# Substitutions in a minibinder against a Limosilactobacillus N-6 DNA methylase

The target was an N-6 DNA methylase from Limosilactobacillus.

Target sequence: MLSQDNELIALIAEGSAENAILTVLMEHDGLKYKKENIFQGEIIRCRNGKEFARRFLNKSINRKVKVYRILDSRNERFRLPLAYKSKVSEVINLYTRPEIEILHIINNDDYQRYKKQAHIKPSIYAKEHYKDLQNIKSYNENYEFWDRNYNRLIRSLKLYKKYSNNKEQCIADILSN

Starting binder: SERAELERLYEQLLAIARAIGREADAYEERNGGDDERSREFRRQIFFLYRLLREVQAAIDALA

Backbone model:
Amino acid sequence: MLSQDNELIALIAEGSAENAILTVLMEHDGLKYKKENIFQGEIIRCRNGKEFARRFLNKSINRKVKVYRILDSRNERFRLPLAYKSKVSEVINLYTRPEIEILHIINNDDYQRYKKQAHIKPSIYAKEHYKDLQNIKSYNENYEFWDRNYNRLIRSLKLYKKYSNNKEQCIADILSN
Amino acid sequence: SERAELERLYEQLLAIARAIGREADAYEERNGGDDERSREFRRQIFFLYRLLREVQAAIDALA
Repeated sequence: MLSQDNELIALIAEGSAENAILTVLMEHDGLKYKKENIFQGEIIRCRNGKEFARRFLNKSINRKVKVYRILDSRNERFRLPLAYKSKVSEVINLYTRPEIEILHIINNDDYQRYKKQAHIKPSIYAKEHYKDLQNIKSYNENYEFWDRNYNRLIRSLKLYKKYSNNKEQCIADILSN
Repeated sequence: SERAELERLYEQLLAIARAIGREADAYEERNGGDDERSREFRRQIFFLYRLLREVQAAIDALA
């Protein structure tokens, strides 16, 4: 796509599991954006637009930045200080509700049973039902699991999009085909 | 055999990756995960799992 060739892509994830998943995707060439167009060359951990601007937009850049925020719930707005708005072309939220750990439930083909108990957090449900997820939110456990099960990661992300009825953009919307 | 040597290398690298991962997790819990040392841990984890994939590919090529 022409916009991908002309923009830097910032991928922002606050959580360790999200960071690990996005890094695995990037290293397997699973994103529709090439590594050389990824802003800073890595997944950025950043809470809000003010912090993002302070850390990364206070210097000269010659390409606009398109920002993707990886979120598990609705968050406060990503408000950029006015002085930096011209450096960012768009801010897009990619949701995985209610928690990124729903992907483990989907991976185990357990989504329909889980939905009957959806008041329980996916991370709690997964820890109770699947023995190999002792530190389910850790960067390393998620990195090892999804790196070694890459095809299952892709499948689970696509199934999440299907199960969410396309109501919101999600990580599957930036996968390469 | 070459296959046995590669399989042993794989297991050694995996043990190292997991040990670094445990240290990285402990450090992140104490320090929040947004500092340069945390980023260094993540780069080490990335490198080790890339090496593991390369060793696995070499094992698979012997089959």

All structures and binding outcomes here were computed, and none was checked by experiment.

## 1. D34→S

The loop mutant D34→S underperformed the starting design in silico by a wide margin. Binder D34 had rested against target R45 and formed a salt bridge with target R55, despite lying near target E51. With serine, the binder could not be placed reliably, suggesting that this particular parent depended on the charge pair.

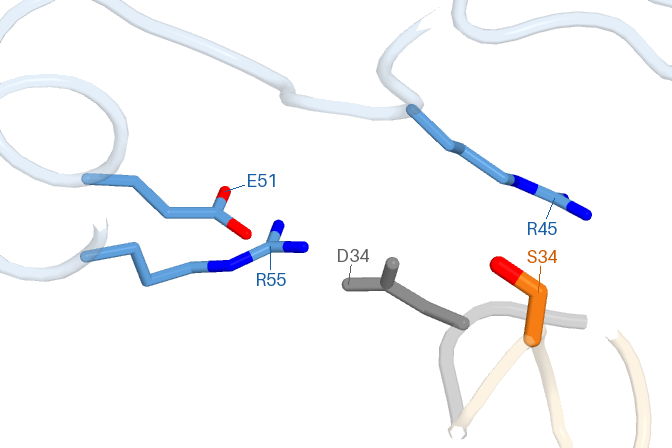
D34→S, with the old side chain in gray, the new one in orange, and target R45, E51 and R55 in blue. Only one of the repeated predictions is pictured each time, with dashes for its possible hydrogen bonds; the description keeps to bonds found in a majority of the models.

## 2. Y49→H

With Y49→H in helix 2, the binder was predicted to bind far more tightly, and this mutant became the parent. Both rings lay against target Y143 and E144, but tyrosine hydrogen-bonded to E144, whereas histidine bonded to target N140. Binder Y10 and L14 also gained contacts with target R148, and binder D25 settled against target S138. The smaller polar ring may have let helix 1 seat better.

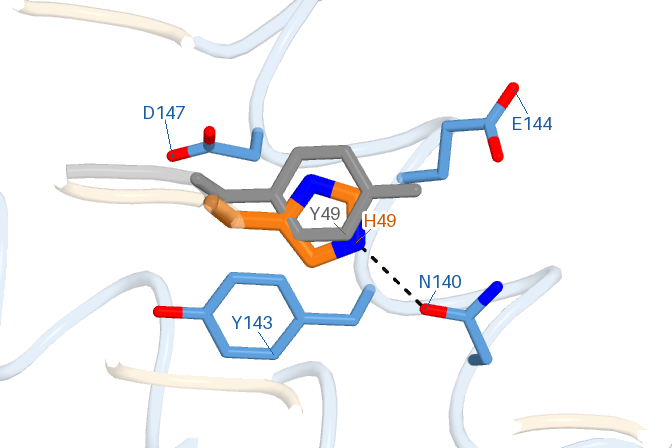
Y49→H beside target N140, Y143, E144 and D147.

## 3. H49→F

H49→F greatly underperformed the parent in silico. Phenylalanine kept the packing against target Y143 and E144 but could not hydrogen-bond to target N140, and the newly gained helix 1 contacts disappeared. An aromatic ring alone was apparently not enough.

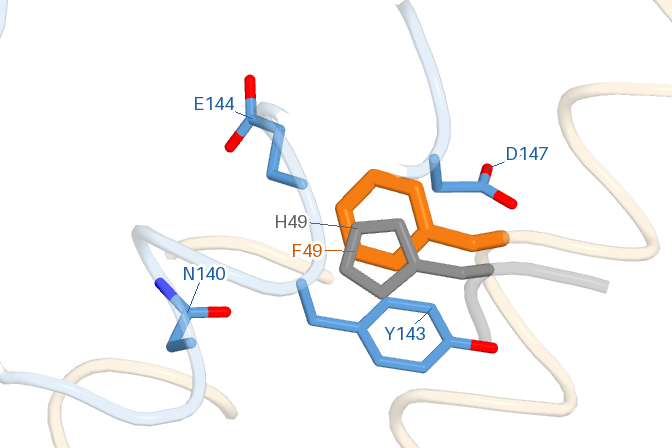
H49→F with target N140, Y143, E144 and D147.

## 4. R39→W and R42→W

The helix 2 mutant carrying R39→W and R42→W was predicted to bind much more weakly. Binder R39 had been near target R55, while binder R42 lay near target R45 and against Y139. Although the substitutions removed like charges, no dependable complex emerged. Two bulky rings may have been hard to accommodate, but neither was tested alone.

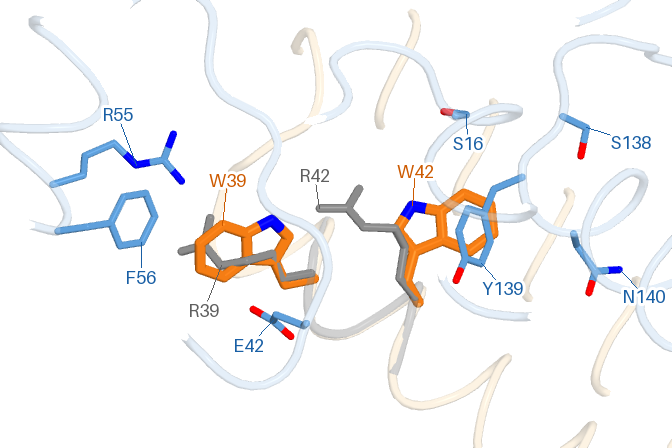
R39→W and R42→W overlaid on the parent's pose, with target residues including E42, R55 and Y139.

## 5. R18→E

Reversing a helix 1 charge with R18→E made predicted binding far weaker. Binder R18 had formed a salt bridge with target E144 while sitting near target R148. The mutant had no convincing binding position, plausibly because repulsion from E144 outweighed any attraction to R148.

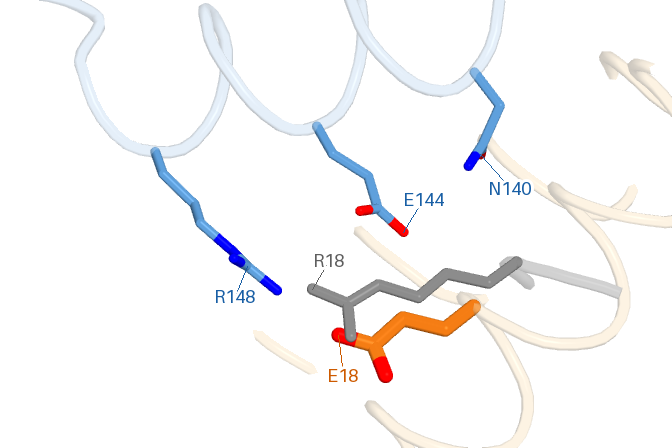
R18→E near target N140, E144 and R148.

## 6. L14→F and R39→M

Together, L14→F and R39→M underperformed badly in silico. In helix 1, binder L14 had leaned on target R148, whereas phenylalanine met target E144. Methionine touched target E42 and removed a like charge near target R55, but binder R53 lost a salt bridge to target E27. The cost could not be assigned to either substitution.

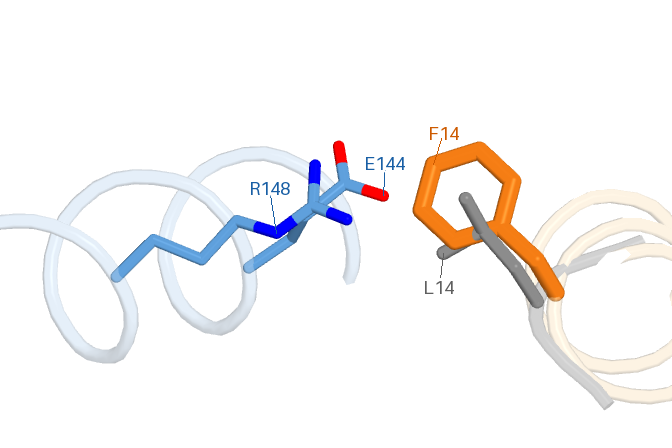
L14→F beside target E144 and R148.

## 7. L14→N and H49→D

Combining L14→N with H49→D gave a mutant predicted to bind far more weakly. Binder L14 had contacted target R148, and binder H49 had engaged target N140, Y143 and E144. No reliable placement was found for the mutant. Aspartate probably suited the acidic surroundings poorly, though the loss of leucine may also have mattered.

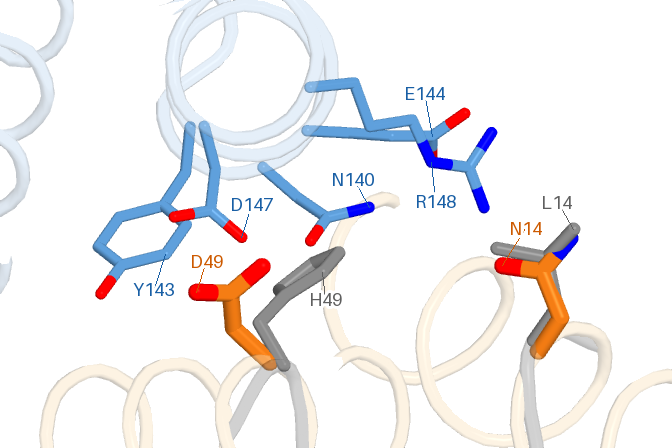
L14→N and H49→D overlaid on the parent's pose, with target N140, Y143, E144, D147 and R148.

## 8. A24→L and F46→V

The mutant with A24→L and F46→V outperformed the parent in silico and replaced it. In helix 1, leucine reached target Y139, where alanine had made no lasting contact. In helix 2, valine kept phenylalanine's contacts with target E27 and Y143 but gave up T23. Either added hydrophobic cover on the tyrosine or reduced bulk at binder position 46 could have explained the gain.

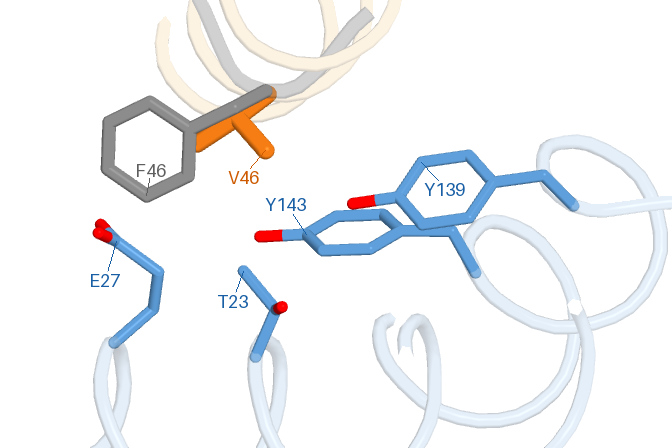
F46→V among target T23, E27, Y139 and Y143.

## 9. I16→Q and S38→A

I16→Q and S38→A left predicted binding essentially unchanged, so the parent was kept. These positions, in helices 1 and 2 respectively, made no persistent target contact before or after, which probably explained their tolerance.

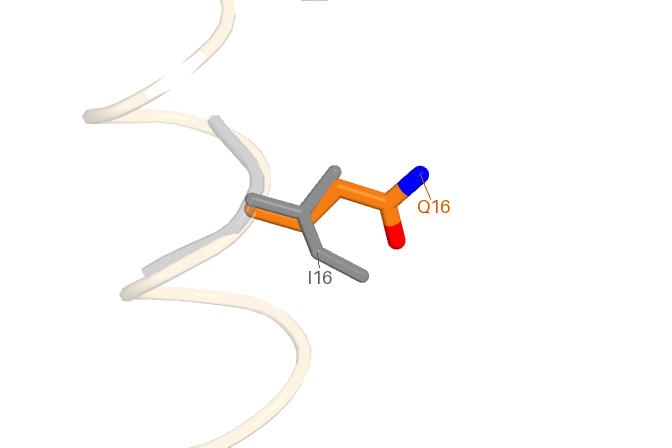
I16→Q, with no target residue close enough to show.

## 10. D34→S and L52→A

The pair D34→S and L52→A matched the parent in silico. Serine lost the salt bridge to target R55 but stayed against target R45 and hydrogen-bonded to it. Binder position 52 remained off the interface. Unlike the starting design, this parent may have been anchored well enough elsewhere to spare the loop's charge pair.

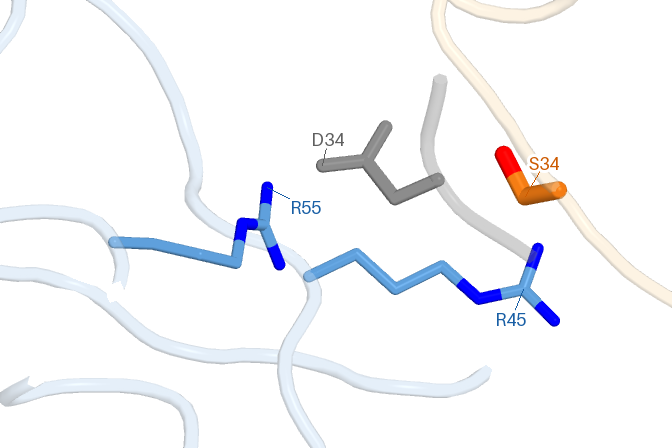
D34→S beside target R45 and R55.

## 11. L14→V and E23→D

With L14→V and E23→D in helix 1, the mutant was predicted to bind about as tightly as the parent. Leucine had lain against target E144 and R148, while the shorter valine only grazed E144, so that packing seemed dispensable. Neither acid at binder position 23 engaged the target.

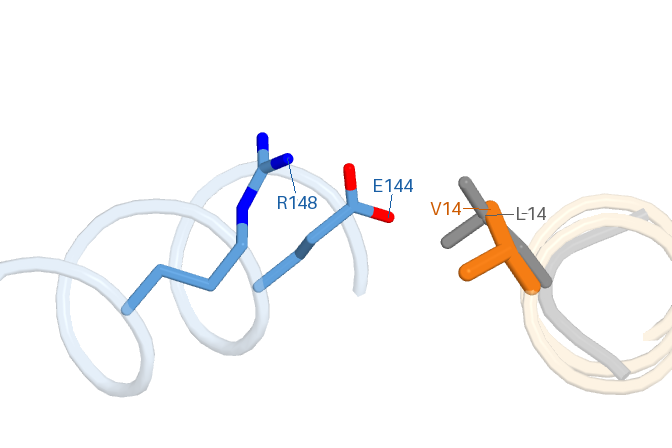
L14→V near target E144 and R148.

## 12. Y27→H and D34→S

Y27→H together with D34→S made no appreciable difference in silico. Binder position 27, in helix 1, had no stable partner with either ring. Serine again kept contact with target R45 and gave up the bridge to target R55, this time without a new hydrogen bond.

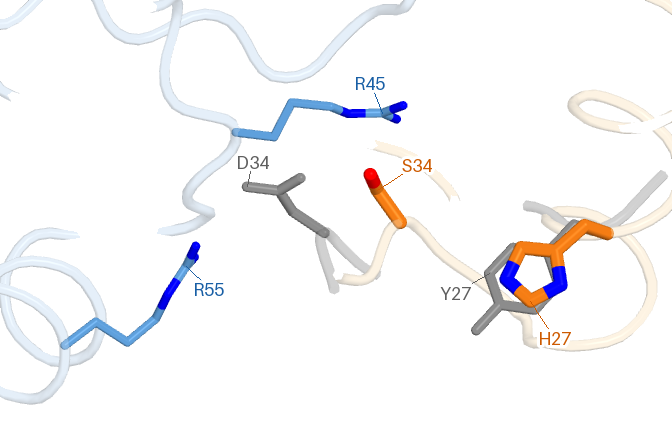
Y27→H and D34→S, with target R45 and R55.

## 13. Y10→E and R53→M

Predicted binding held level after Y10→E and R53→M. At binder position 10, a salt bridge replaced the hydrogen bond to target R148. Methionine rested against target H28, losing arginine's hydrogen bond to it and the salt bridge with target D147. Both positions may have been tolerant, or a gain may have offset a loss.

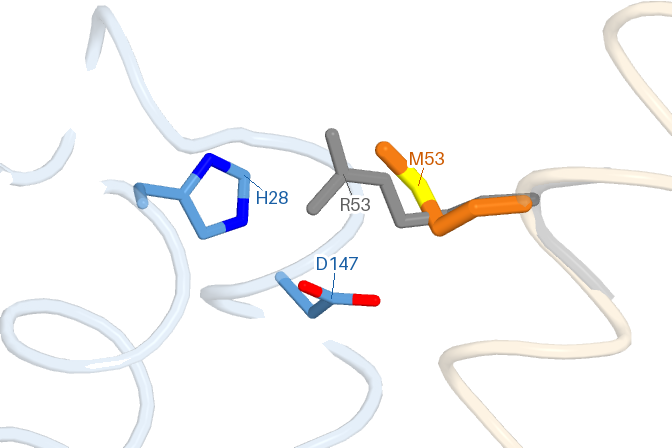
R53→M beside target H28 and D147.

## 14. D34→S and F41→Y

The mutant bearing D34→S and F41→Y performed on a par with the parent in silico. Serine once more touched target R45 without bridging to target R55. Binder position 41, in helix 2, formed no consistent target contact with or without the added hydroxyl.

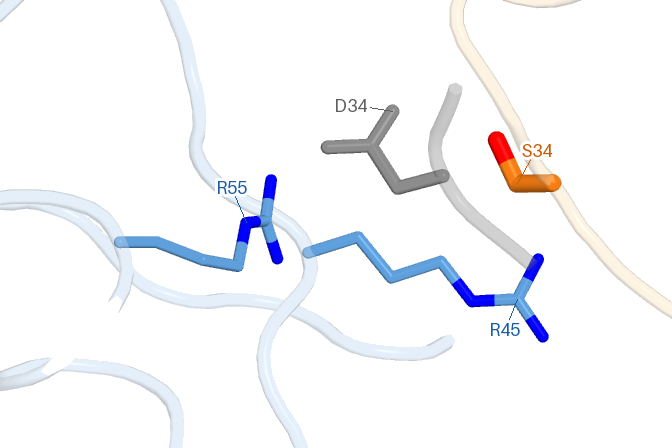
D34→S with target R45 and R55.

## 15. H49→R

The H49→R mutant was predicted to bind more weakly. Arginine stayed against target Y143 and E144 and added a salt bridge to E144, but lost the hydrogen bond to target N140. As with phenylalanine, helix 1 lost its contacts with target R148 and its packing against target S138. Complementary charge apparently could not replace histidine's compact fit.

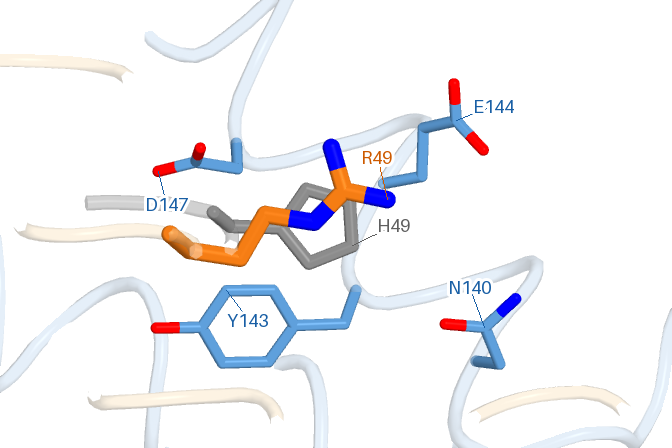
H49→R among target N140, Y143, E144 and D147.

## 16. A17→E and R50→G

A17→E combined with R50→G underperformed sharply in silico. Binder A17 had only brushed target N140; glutamate hydrogen-bonded to it but brought negative charge near target E144. Glycine removed binder R50's salt bridge with target E27 and may also have destabilized helix 2. Either substitution could have been responsible.

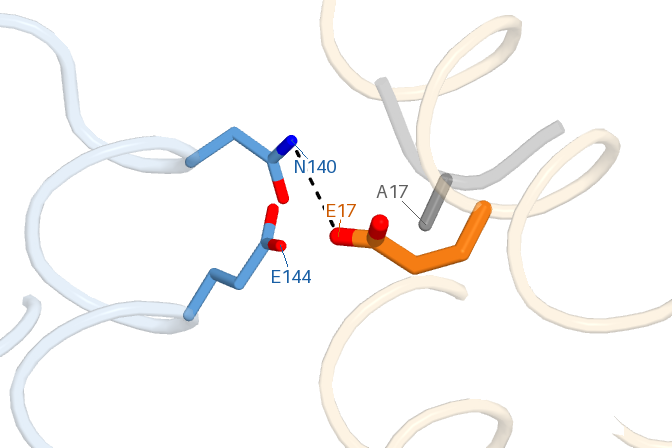
A17→E near target N140 and E144.

## 17. E29→A

E29→A, in helix 1, was neutral in silico. Neither side chain held on to the target, and a new backbone hydrogen bond from binder G32 to target R45 brought no evident benefit.

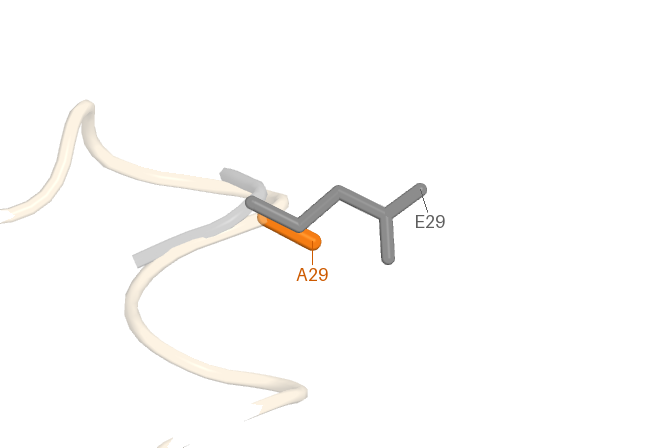
E29→A, with no target residue within drawing range.

## 18. R42→K and I45→A

The helix 2 substitutions R42→K and I45→A weakened predicted binding. Lysine preserved the contact with target Y139 but sat near the like-charged target R45. Alanine lost isoleucine's packing against target Y139 and N140, and binder H49 lost its hydrogen bond to N140. The missing hydrophobic bulk was a plausible cause, although it was not tested separately.

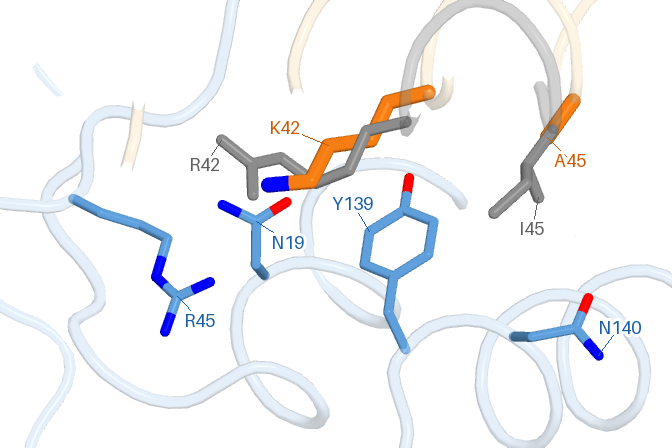
R42→K and I45→A, with target N19, R45, Y139 and N140.

## 19. L14→V

On its own, L14→V ran about even with the parent in silico. Valine only skimmed target E144 and R148, where leucine had made fuller contact, again suggesting that close packing here was optional.

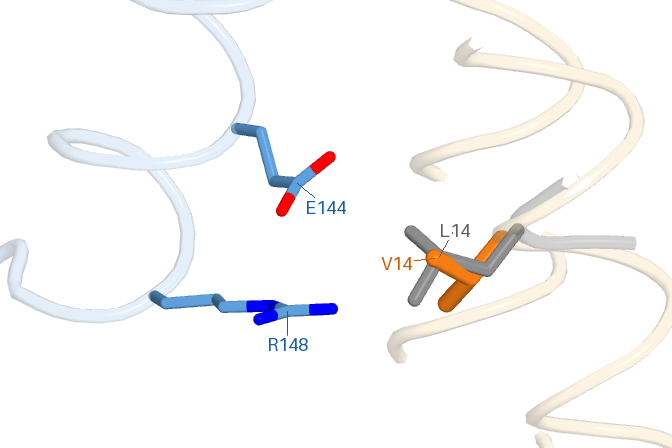
L14→V beside target E144 and R148.

## The best design and what the predictions favored

The best design was mutant 8, which carried A24→L, F46→V and Y49→H and was predicted to bind far more tightly than the starting binder.

Final sequence: SERAELERLYEQLLAIARAIGRELDAYEERNGGDDERSREFRRQIVFLHRLLREVQAAIDALA

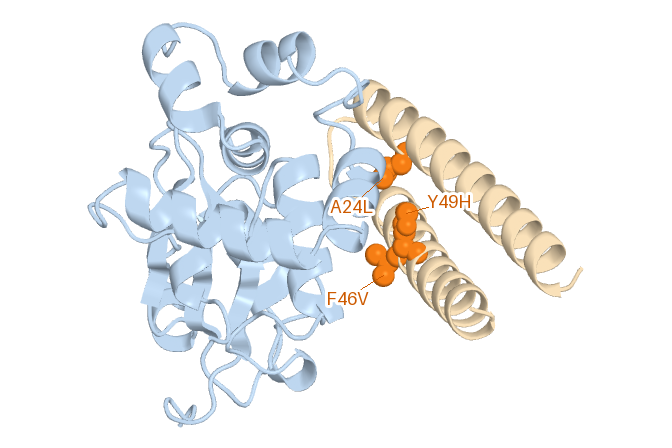
The final complex, with the target in pale blue, the binder in pale orange and the substituted side chains as orange spheres.

The predictions favored a close fit around target Y139, N140, Y143 and E144. The clearest preference was for histidine at binder position 49, which combined ring packing with a hydrogen bond to target N140; tyrosine, phenylalanine and arginine all fared worse. Aliphatic side chains at binder positions 24, 45 and 46 covered the target tyrosines, though the evidence for them came from double mutants.

Around this core, the models favored a positive side chain at binder position 18, facing target E144, and possibly at 50, facing target E27. Binder D34 mattered in the starting design, but serine was tolerated in double mutants of the improved parent. Valine at binder position 14 and the substitutions away from the interface changed little.

The predictions argued against acids near target E144 (binder positions 17, 18 and 49), large aromatics at binder positions 14, 39 and 42, and truncation of binder I45 or R50. Of these, only R18→E was tested alone.